Substitutions in a minibinder directed at a DUF6922 domain

A helical tyrosine was the most distinctive residue of the site chosen on the DUF6922 domain-containing protein from Candidatus Berkelbacteria. Its ring offers a flat surface for packing and a hydroxyl for hydrogen bonding. The binder was a 63-residue design with two helices joined by a loop. All structures and outcomes described here came from computation, not from measured affinities.

Target sequence: MKRISKIHLEQGDNPVMPSYLKRYFWDIDFSKLDPDKYSTYVIERILDLGDVDAIKWLFDKYSKYEIKETVKNTRRLSKKSLNYWLIVLDLEPWRQQALARKQNAIWNY

Starting binder: MSEKEIKLEILEAIEKIFEEALIYVHIIVIRLSDEEFDKALEVVKKVVREFRKKIKEEKKKLQ

Modelled complex:
């Protein structure tokens, strides 16, 4: 069934995410973004691009465990962001694996 | 409040402020050139390691 529901599209508002975060999620319908379902995506985007207020929201919204797991397995964070957050999140033992994962993502077509 | 409880509260407050400061440091260093970022990252790494070691040691004395 190909029902298209324009009724569920709201202009920028999200019931659980502050509207000031919308600017970081330009590639999707922000009103439909579920931060519990798409936690990896939200964490990666905000750690990479967020201002101070966005990053504070992130650490209030998600457990440190969830954020750490995302950083350990990420392929999407920029190299600078990855290097920085590995230090801040106390993930240095994972540095070589994380950097190798970034390298492999570049080589995969 | 006991002396140990006061010392622990102080250490936890300092630790919380330090972790928050690292969010501000991120905004500063991410804008640097790659070469300057690498230099800044080494400073951050050393300071974070030394701070975490010191906090852990001081908390252990209170147990």
């Amino acid at each position: 069934m190909k029902r298209i529901s324009k009724i569920h599209l709201e202009q920028g508002d999200n019931p659980v995410m502050p509207s000031y975060l919308k600017r970081y999620f330009w590639d999707i319908d922000f009103s439909k973004l579920d931060p519990d379902k798409y936690s990896t995506y939200v964490i990666e985007r905000i750690l990479d691009l967020g201002d101070v207020d966005a990053i504070k929201w992130l650490f209030d919204k998600y457990s440190k465990y969830e954020i750490k797991e995302t950083v350990k397995n990420t392929r999407r964070l920029s190299k600078k962001s990855l290097n920085y957050w590995l230090i801040v999140l106390d993930l240095e033992p994972w540095r070589q694996q994380a950097l190798a994962r970034k390298q492999n993502a570049i080589w995969n077509y | 409040m006991s002396e140990k409880e006061i010392k622990l509260e102080i250490l936890e407050a300092i630790e919380k402020i330090f972790e928050e400061a690292l969010i501000y440091v991120h905004i500063i260093v991410i804008r640097l050139s790659d070469e300057e970022f690498d230099k800044a990252l080494e400073v951050v790494k050393k300071v974070v390691r030394e701070f975490r070691k010191k906090i852990k040691e001081e908390k252990k004395k209170l147990q």

This tyrosine, the target's Tyr84, touched both binder helices. The first helix also reached the target's Val52 and Ile55, the second lay along its Ile87, and the region around the loop met its Lys80. Each mutant was compared with the template, the best design so far, and its substitutions were kept only if it improved on that template. Substituted residues always belong to the binder, and the partners they contact to the target.

The first mutant combined Glu20→Lys and Tyr24→Phe in the first helix with Leu32→His in the loop. Its predicted hold on the target was much weaker. Phe24 still lay against Val52 but, lacking a hydroxyl, lost the hydrogen bond to Lys56. Glu20 had grazed that same lysine, whereas Lys20 made no lasting contact, perhaps through charge repulsion. His32 kept the backbone hydrogen bond with Lys80.

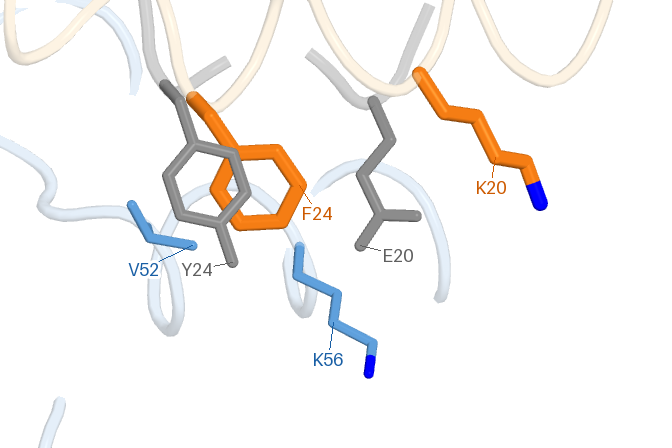
Tyr24→Phe and Glu20→Lys near Val52 and Lys56, with old side chains in gray, new ones in orange and target residues in blue. These views use one predicted model apiece and draw its polar contacts as dashes; some don't hold up in repeat predictions, and the text doesn't count them.

For His26→Met and Val29→Tyr in the first helix, with Leu41→Ile in the second, the computed effect on binding was strongly unfavorable. Met26 still packed against Tyr84 and Trp85 but lost the backbone hydrogen bond with Tyr84. The bulky Tyr29 only skimmed the ring that valine had rested on, and Ile41 no longer reached Asn83. Together these changes probably loosened the fit around Tyr84.

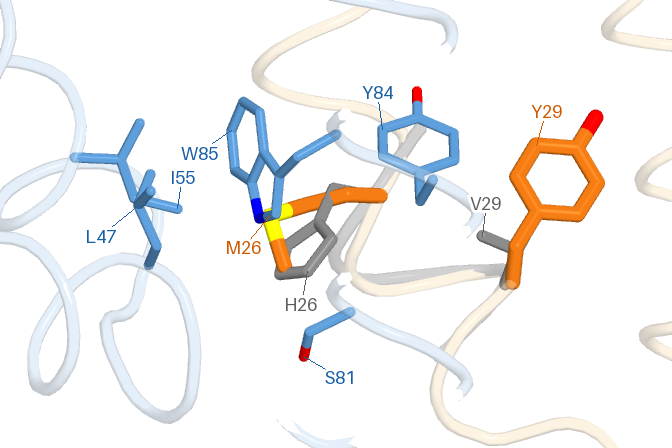
His26→Met and Val29→Tyr with the target's Ser81, Tyr84 and Trp85.

With Leu32→Tyr and, in the second helix, Lys45→Met, the modelled interaction was essentially preserved. Tyr32 retained the bond with Lys80, as a backbone contact can despite a new side chain. Met45 stayed against Ile87 and removed a positive charge from beside Arg95, while the binder's Arg49 paired with Glu92. These changes brought no clear gain, and the starting design remained the template.

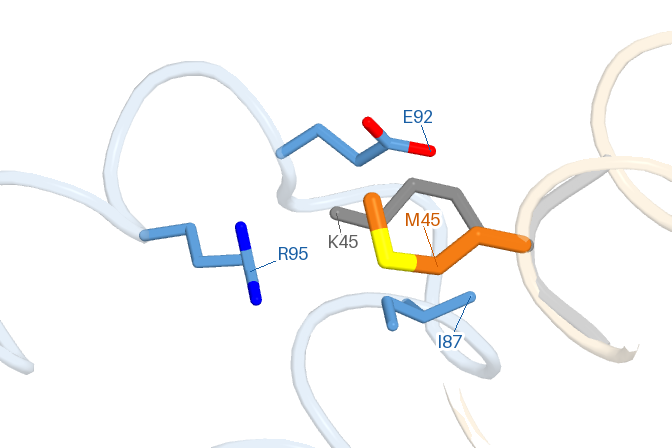
Lys45→Met with the target's Ile87, Glu92 and Arg95.

In the mutant carrying Phe37→Glu and Arg52→His, both in the second helix, the predicted hold was far weaker. Phe37 had packed against Lys80 and Asn83, but glutamate kept only Lys80. Arg52 had lain against Asp90 and hydrogen-bonded to the backbone of Ile87 and Val88, a role suited to its long, donor-rich side chain. The shorter histidine merely brushed Val88.

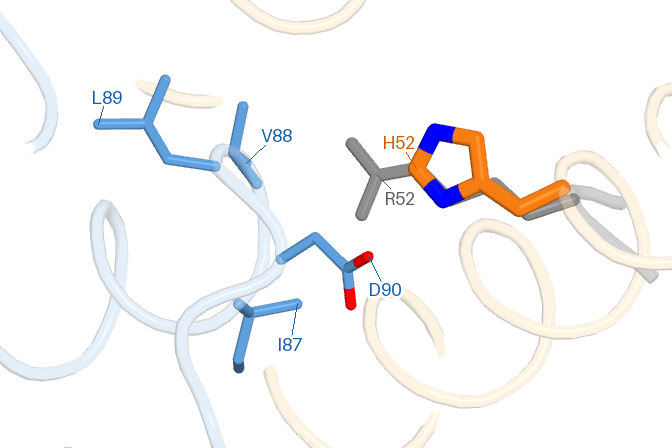
Arg52→His with the target's Ile87, Val88 and Asp90.

The expected effect of Val25→Tyr in the first helix and Ser33→Gln in the loop was unfavorable. Position 33 stayed at the fringe of Lys80, while Tyr25 gave up most of valine's contact with Tyr84. A compact side chain may fit beside that ring more easily than a second ring does.

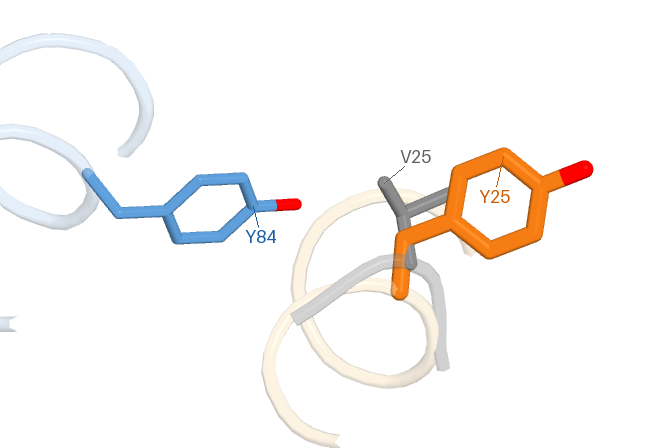
Val25→Tyr beside the target's Tyr84.

With Leu22→Gln in the first helix and Phe37→Ala, the computed interaction was greatly weakened. Gln22 kept the backbone bond with Tyr84 but placed a polar amide against the nonpolar Val88. Ala37 lost Asn83, and the binder's nearby Ile30 and Asp34 lost their packing and salt bridge with Lys80, although Ile30 gained a backbone bond there. Removing the ring may have unsettled this end of the binder.

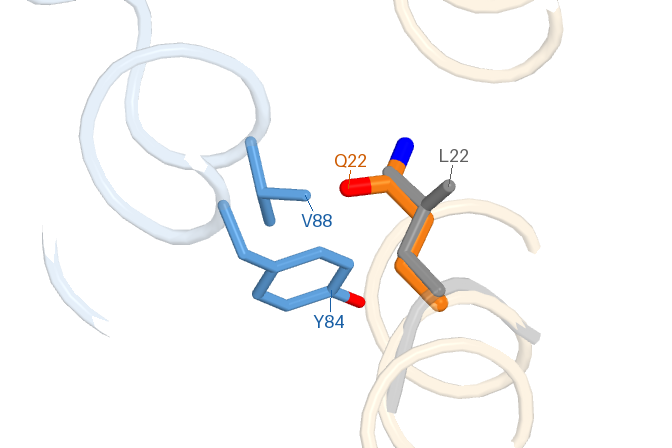
Leu22→Gln with the target's Tyr84 and Val88.

The next mutant combined Ser33→Trp with Val44→Trp and Lys45→Asn in the second helix. Its predicted hold was much weaker, and it could not be placed reliably on the target. Val44 had packed against Tyr84 and Lys45 against Ile87. Tryptophan might have crowded the first contact and asparagine fallen short of the second, but the new contacts were unknown.

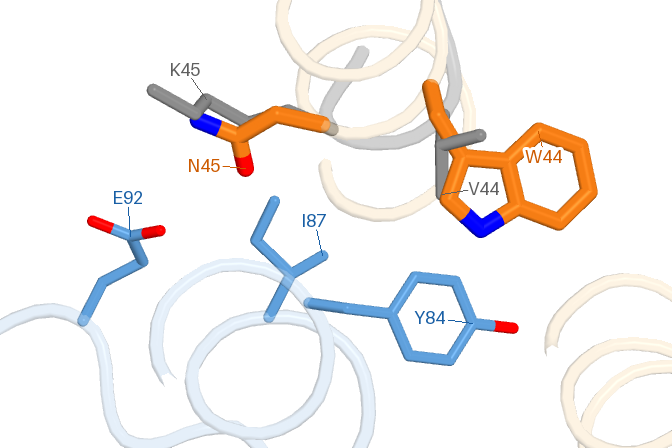
Lys45→Asn and Val44→Trp with the target's Tyr84, Ile87 and Glu92.

For His26→Gln with Phe37→Trp, the modelled effect on binding was unfavorable. Gln26 kept the contacts with Tyr84 and Trp85, and Trp37 those with Lys80 and Asn83. The contacts therefore did not explain the decline.

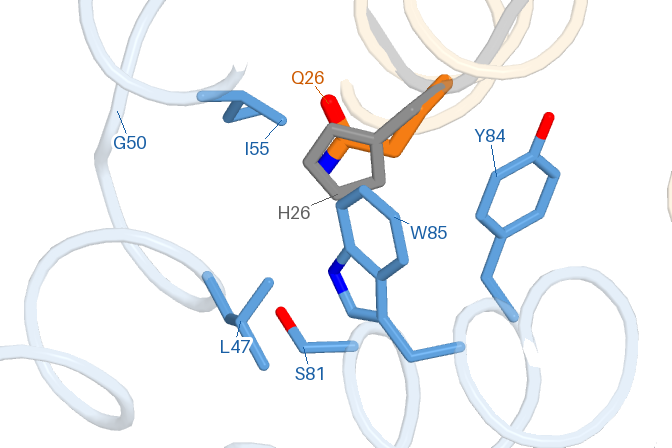
His26→Gln with the target's Ser81, Tyr84 and Trp85.

With Val25→Trp and Phe37→Asn, the predicted interaction was weakened. Like tyrosine before it, tryptophan at position 25 made only glancing contact with Tyr84, and the small, polar Asn37 lost Asn83. A new salt bridge between the binder's Lys45 and Glu92 apparently could not compensate.

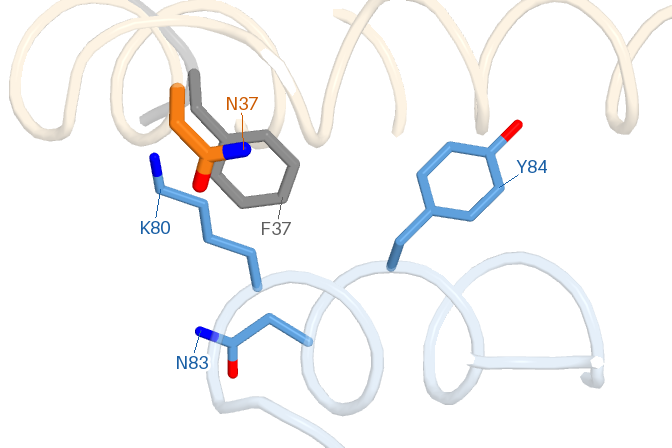
Phe37→Asn with the target's Lys80, Asn83 and Tyr84.

In the mutant with Leu32→Met, Phe37→Leu and, in the second helix, Val48→Phe, the expected hold was far weaker. No dependable model of the complex emerged. The original residues had met Lys80, Asn83 and Ile87. All three replacements were nonpolar, so conserving that character was not enough, though the cause remained unclear.

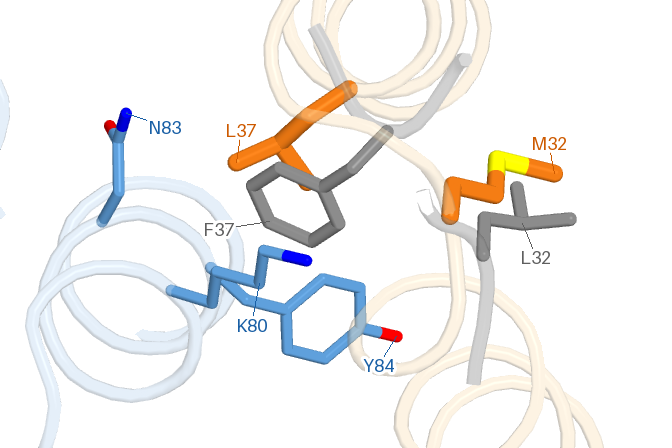
Phe37→Leu and Leu32→Met with the target's Lys80, Asn83 and Tyr84.

The computed effect of Leu41→Val, Val48→Phe and Arg52→Glu was roughly neutral. Val41 kept Ile87 but lost Asn83 and Tyr84, and Glu52 lost all of arginine's contacts. Position 48, however, now reached Val88 and Asp90 in place of Ile87, and the binder's His26 gained a hydrogen bond to Trp85. The phenylalanine may have covered some of the surface that arginine vacated. The template was retained.

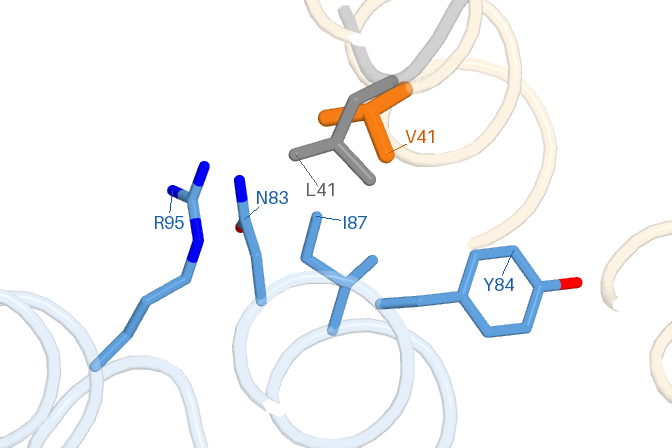
Leu41→Val with the target's Asn83, Tyr84 and Ile87.

With Ser33→Tyr and Phe37→Ile, the modelled interaction was greatly weakened. Tyr33 lost serine's slight contact with Lys80, and Ile37 reached Lys80 but not Asn83. The binder's Lys45 again paired with Glu92. A branched aliphatic side chain may have been a poor replacement for the flat ring at position 37.

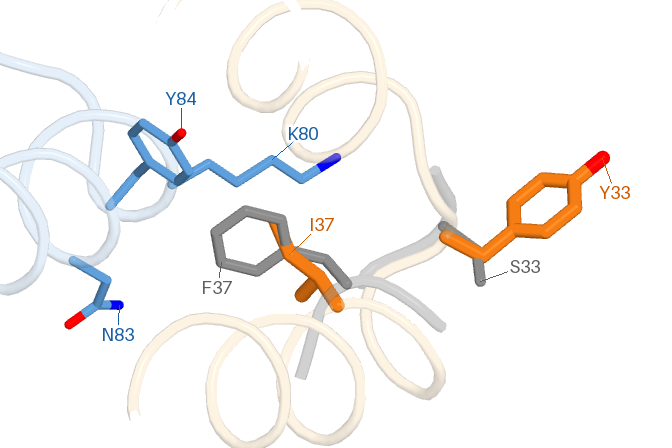
Phe37→Ile and Ser33→Tyr with the target's Lys80, Asn83 and Tyr84.

For Leu22→Phe and Ile23→Phe in the first helix, with Leu32→Asp, the predicted hold was much weaker. Positions 22 and 32 kept their partners, but position 23 left Val52 and Ile55 for Phe59 and Trp85. The binder's Val25 also came away from Tyr84, suggesting that the two added rings had shifted the helix.

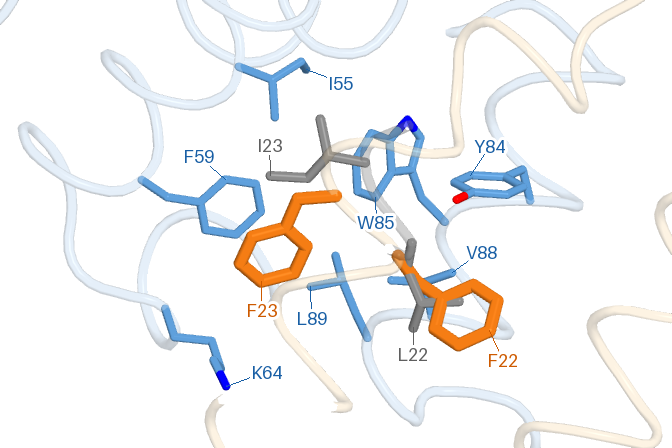
Ile23→Phe and Leu22→Phe with the target's Ile55, Phe59, Trp85 and Val88.

The expected effect of Ile23→Phe, its helical neighbor Ile27→Val, and Ser33→His was strongly unfavorable, and the binder's placement was uncertain. The two isoleucines had covered Asp51, Val52 and Ile55. Enlarging one and shortening the other may have spoiled their fit to this largely nonpolar patch.

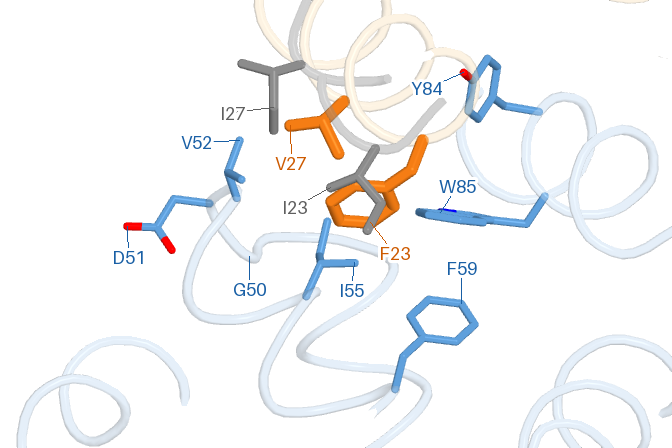
Ile23→Phe and Ile27→Val, with the mutant laid onto the template's pose, near the target's Asp51, Val52 and Ile55.

With Leu22→Gln, Leu41→Ser and Lys45→Phe, the computed interaction was severely weakened. Gln22 kept its contacts, but the small Ser41 lost Asn83, Tyr84 and Ile87. Phe45 now touched all three, yet the binder's Val44 and Val48 came away from Tyr84 and Ile87. Filling the vacancy from the next turn apparently did not restore the packing of the helix.

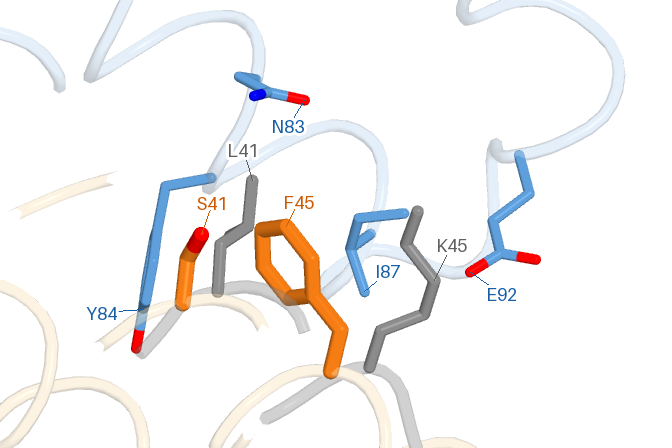
Lys45→Phe and Leu41→Ser with the target's Asn83, Tyr84 and Ile87.

In the mutant with His26→Asn and Lys45→Arg, the predicted hold was stronger. Asn26 preserved histidine's contacts with Tyr84 and Trp85. Arg45 stayed against Ile87 and formed a salt bridge with Glu92, despite remaining near Arg95. That bridge may have helped, but lysine had made it in two poorer mutants, and neither substitution was tested alone. This mutant became the template.

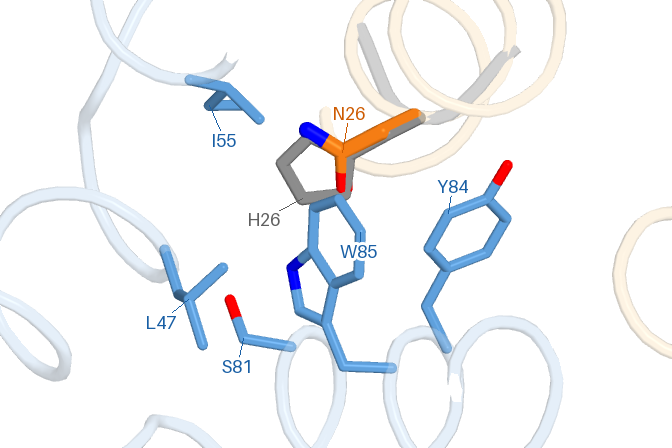
His26→Asn with the target's Ser81, Tyr84 and Trp85.

On the new template, the modelled effect of Leu22→Met, Tyr24→Glu and Asn26→Lys was favorable. Lys26 kept the contacts with Tyr84 and Trp85 and added hydrogen bonds to Ser81 and the backbone of Leu47 and Asp48. Lysine suits such a site because its hydrocarbon stem can lie along aromatic rings while its amino group reaches oxygen atoms beyond them. Met22 kept leucine's contacts, and the binder's Ile23 gained Phe59. Glu24 kept Val52 but lost the bond to Lys56, and the binder's Phe37 lost Asn83, so neither lost contact was indispensable. The lysine was a plausible but unproven source of the gain, and all three substitutions entered the template.

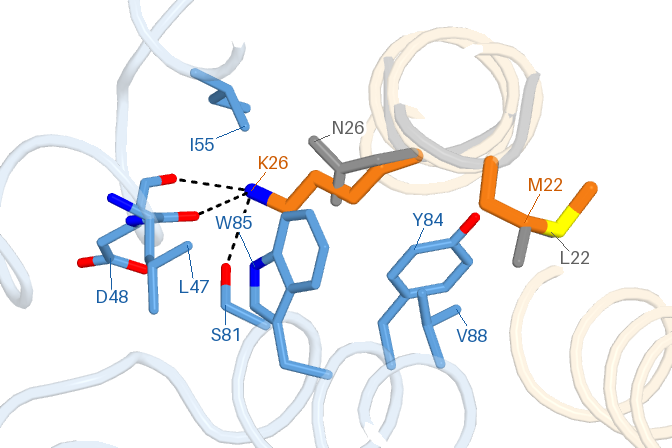
Asn26→Lys and Leu22→Met with the target's Leu47, Asp48, Ser81, Tyr84, Trp85 and Val88.

With Met22→Tyr and Phe37→Asp, the predicted interaction was greatly weakened, and no reliable arrangement of the complex was found. Tyrosine may have been too bulky where methionine met Val88. Aspartate, although opposite in charge to Lys80, offered little surface to replace the ring that had lain against it.

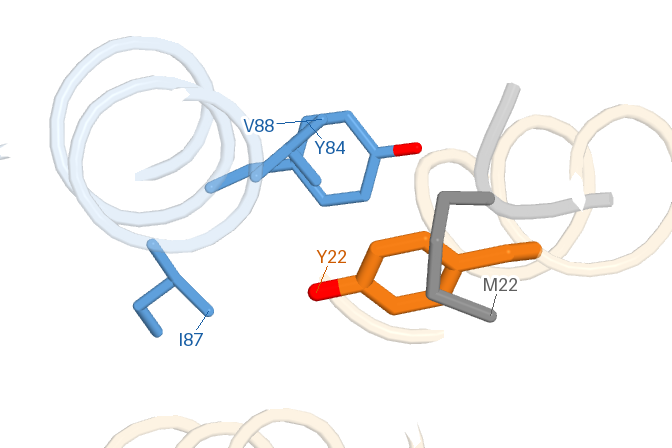
Met22→Tyr with the target's Tyr84, Ile87 and Val88.

For Glu20→Pro, Val29→Ile and Arg52→Tyr, the computed hold was far weaker. Ile29 stayed against Tyr84, but proline, which tends to disrupt helices, lost most of Glu20's contact with Lys56. Tyr52 only grazed Val88, giving up arginine's backbone hydrogen bonds and the salt bridge it made with Asp90 in this template.

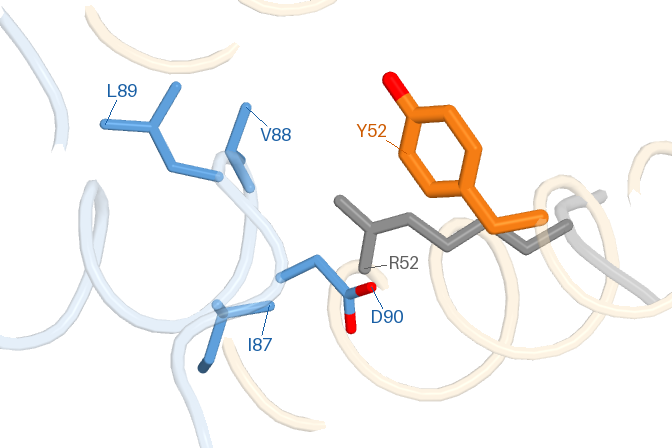
Arg52→Tyr with the target's Ile87, Val88 and Asp90.

The best design was therefore the template carrying Leu22→Met, Tyr24→Glu, His26→Lys and Lys45→Arg. Its interface was modelled with confidence, and its predicted binding was far better than that of the starting design.

Final binder: MSEKEIKLEILEAIEKIFEEAMIEVKIIVIRLSDEEFDKALEVVRKVVREFRKKIKEEKKKLQ

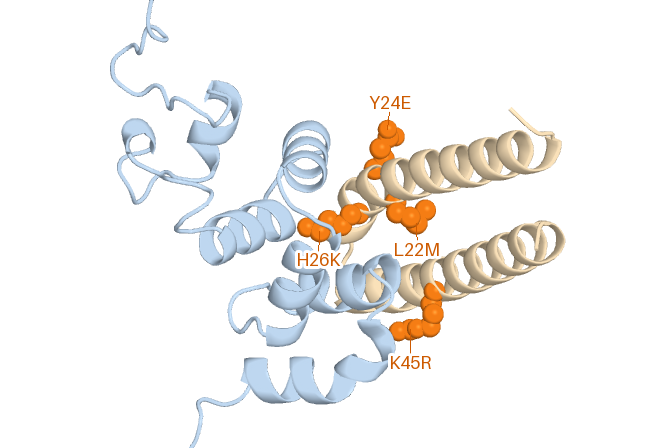
The final complex, with the target in pale blue, the binder in pale orange and side chains that differ from the start as orange spheres.

Although substitutions were always tested in groups, the predictions favored a consistent arrangement. The target's Tyr84 was best enclosed by aliphatic side chains: valines at binder positions 25, 29 and 44 and leucine at 41. Position 26 favored lysine, long enough to pass Tyr84 and Trp85 and donate hydrogen bonds beyond them. Methionine or leucine at 22 suited Val88, and isoleucines at 23 and 27 suited the patch from Asp51 to Phe59. Around Lys80, the favored designs kept phenylalanine at 37, aspartate at 34 and a backbone bond from 32. Arginines at 45 and 52 complemented Glu92 and Asp90, although the latter arginine could be spared in a mutant with phenylalanine at 48.

The predictions argued against aromatic rings at positions 22, 23, 25, 29 and 44, serine at 41 and proline in the first helix. Every mutant that replaced Phe37 also fared worse. Overall, they favored close nonpolar packing around the target's tyrosine, bordered by long, positively charged side chains that reached its backbone oxygens and acidic residues.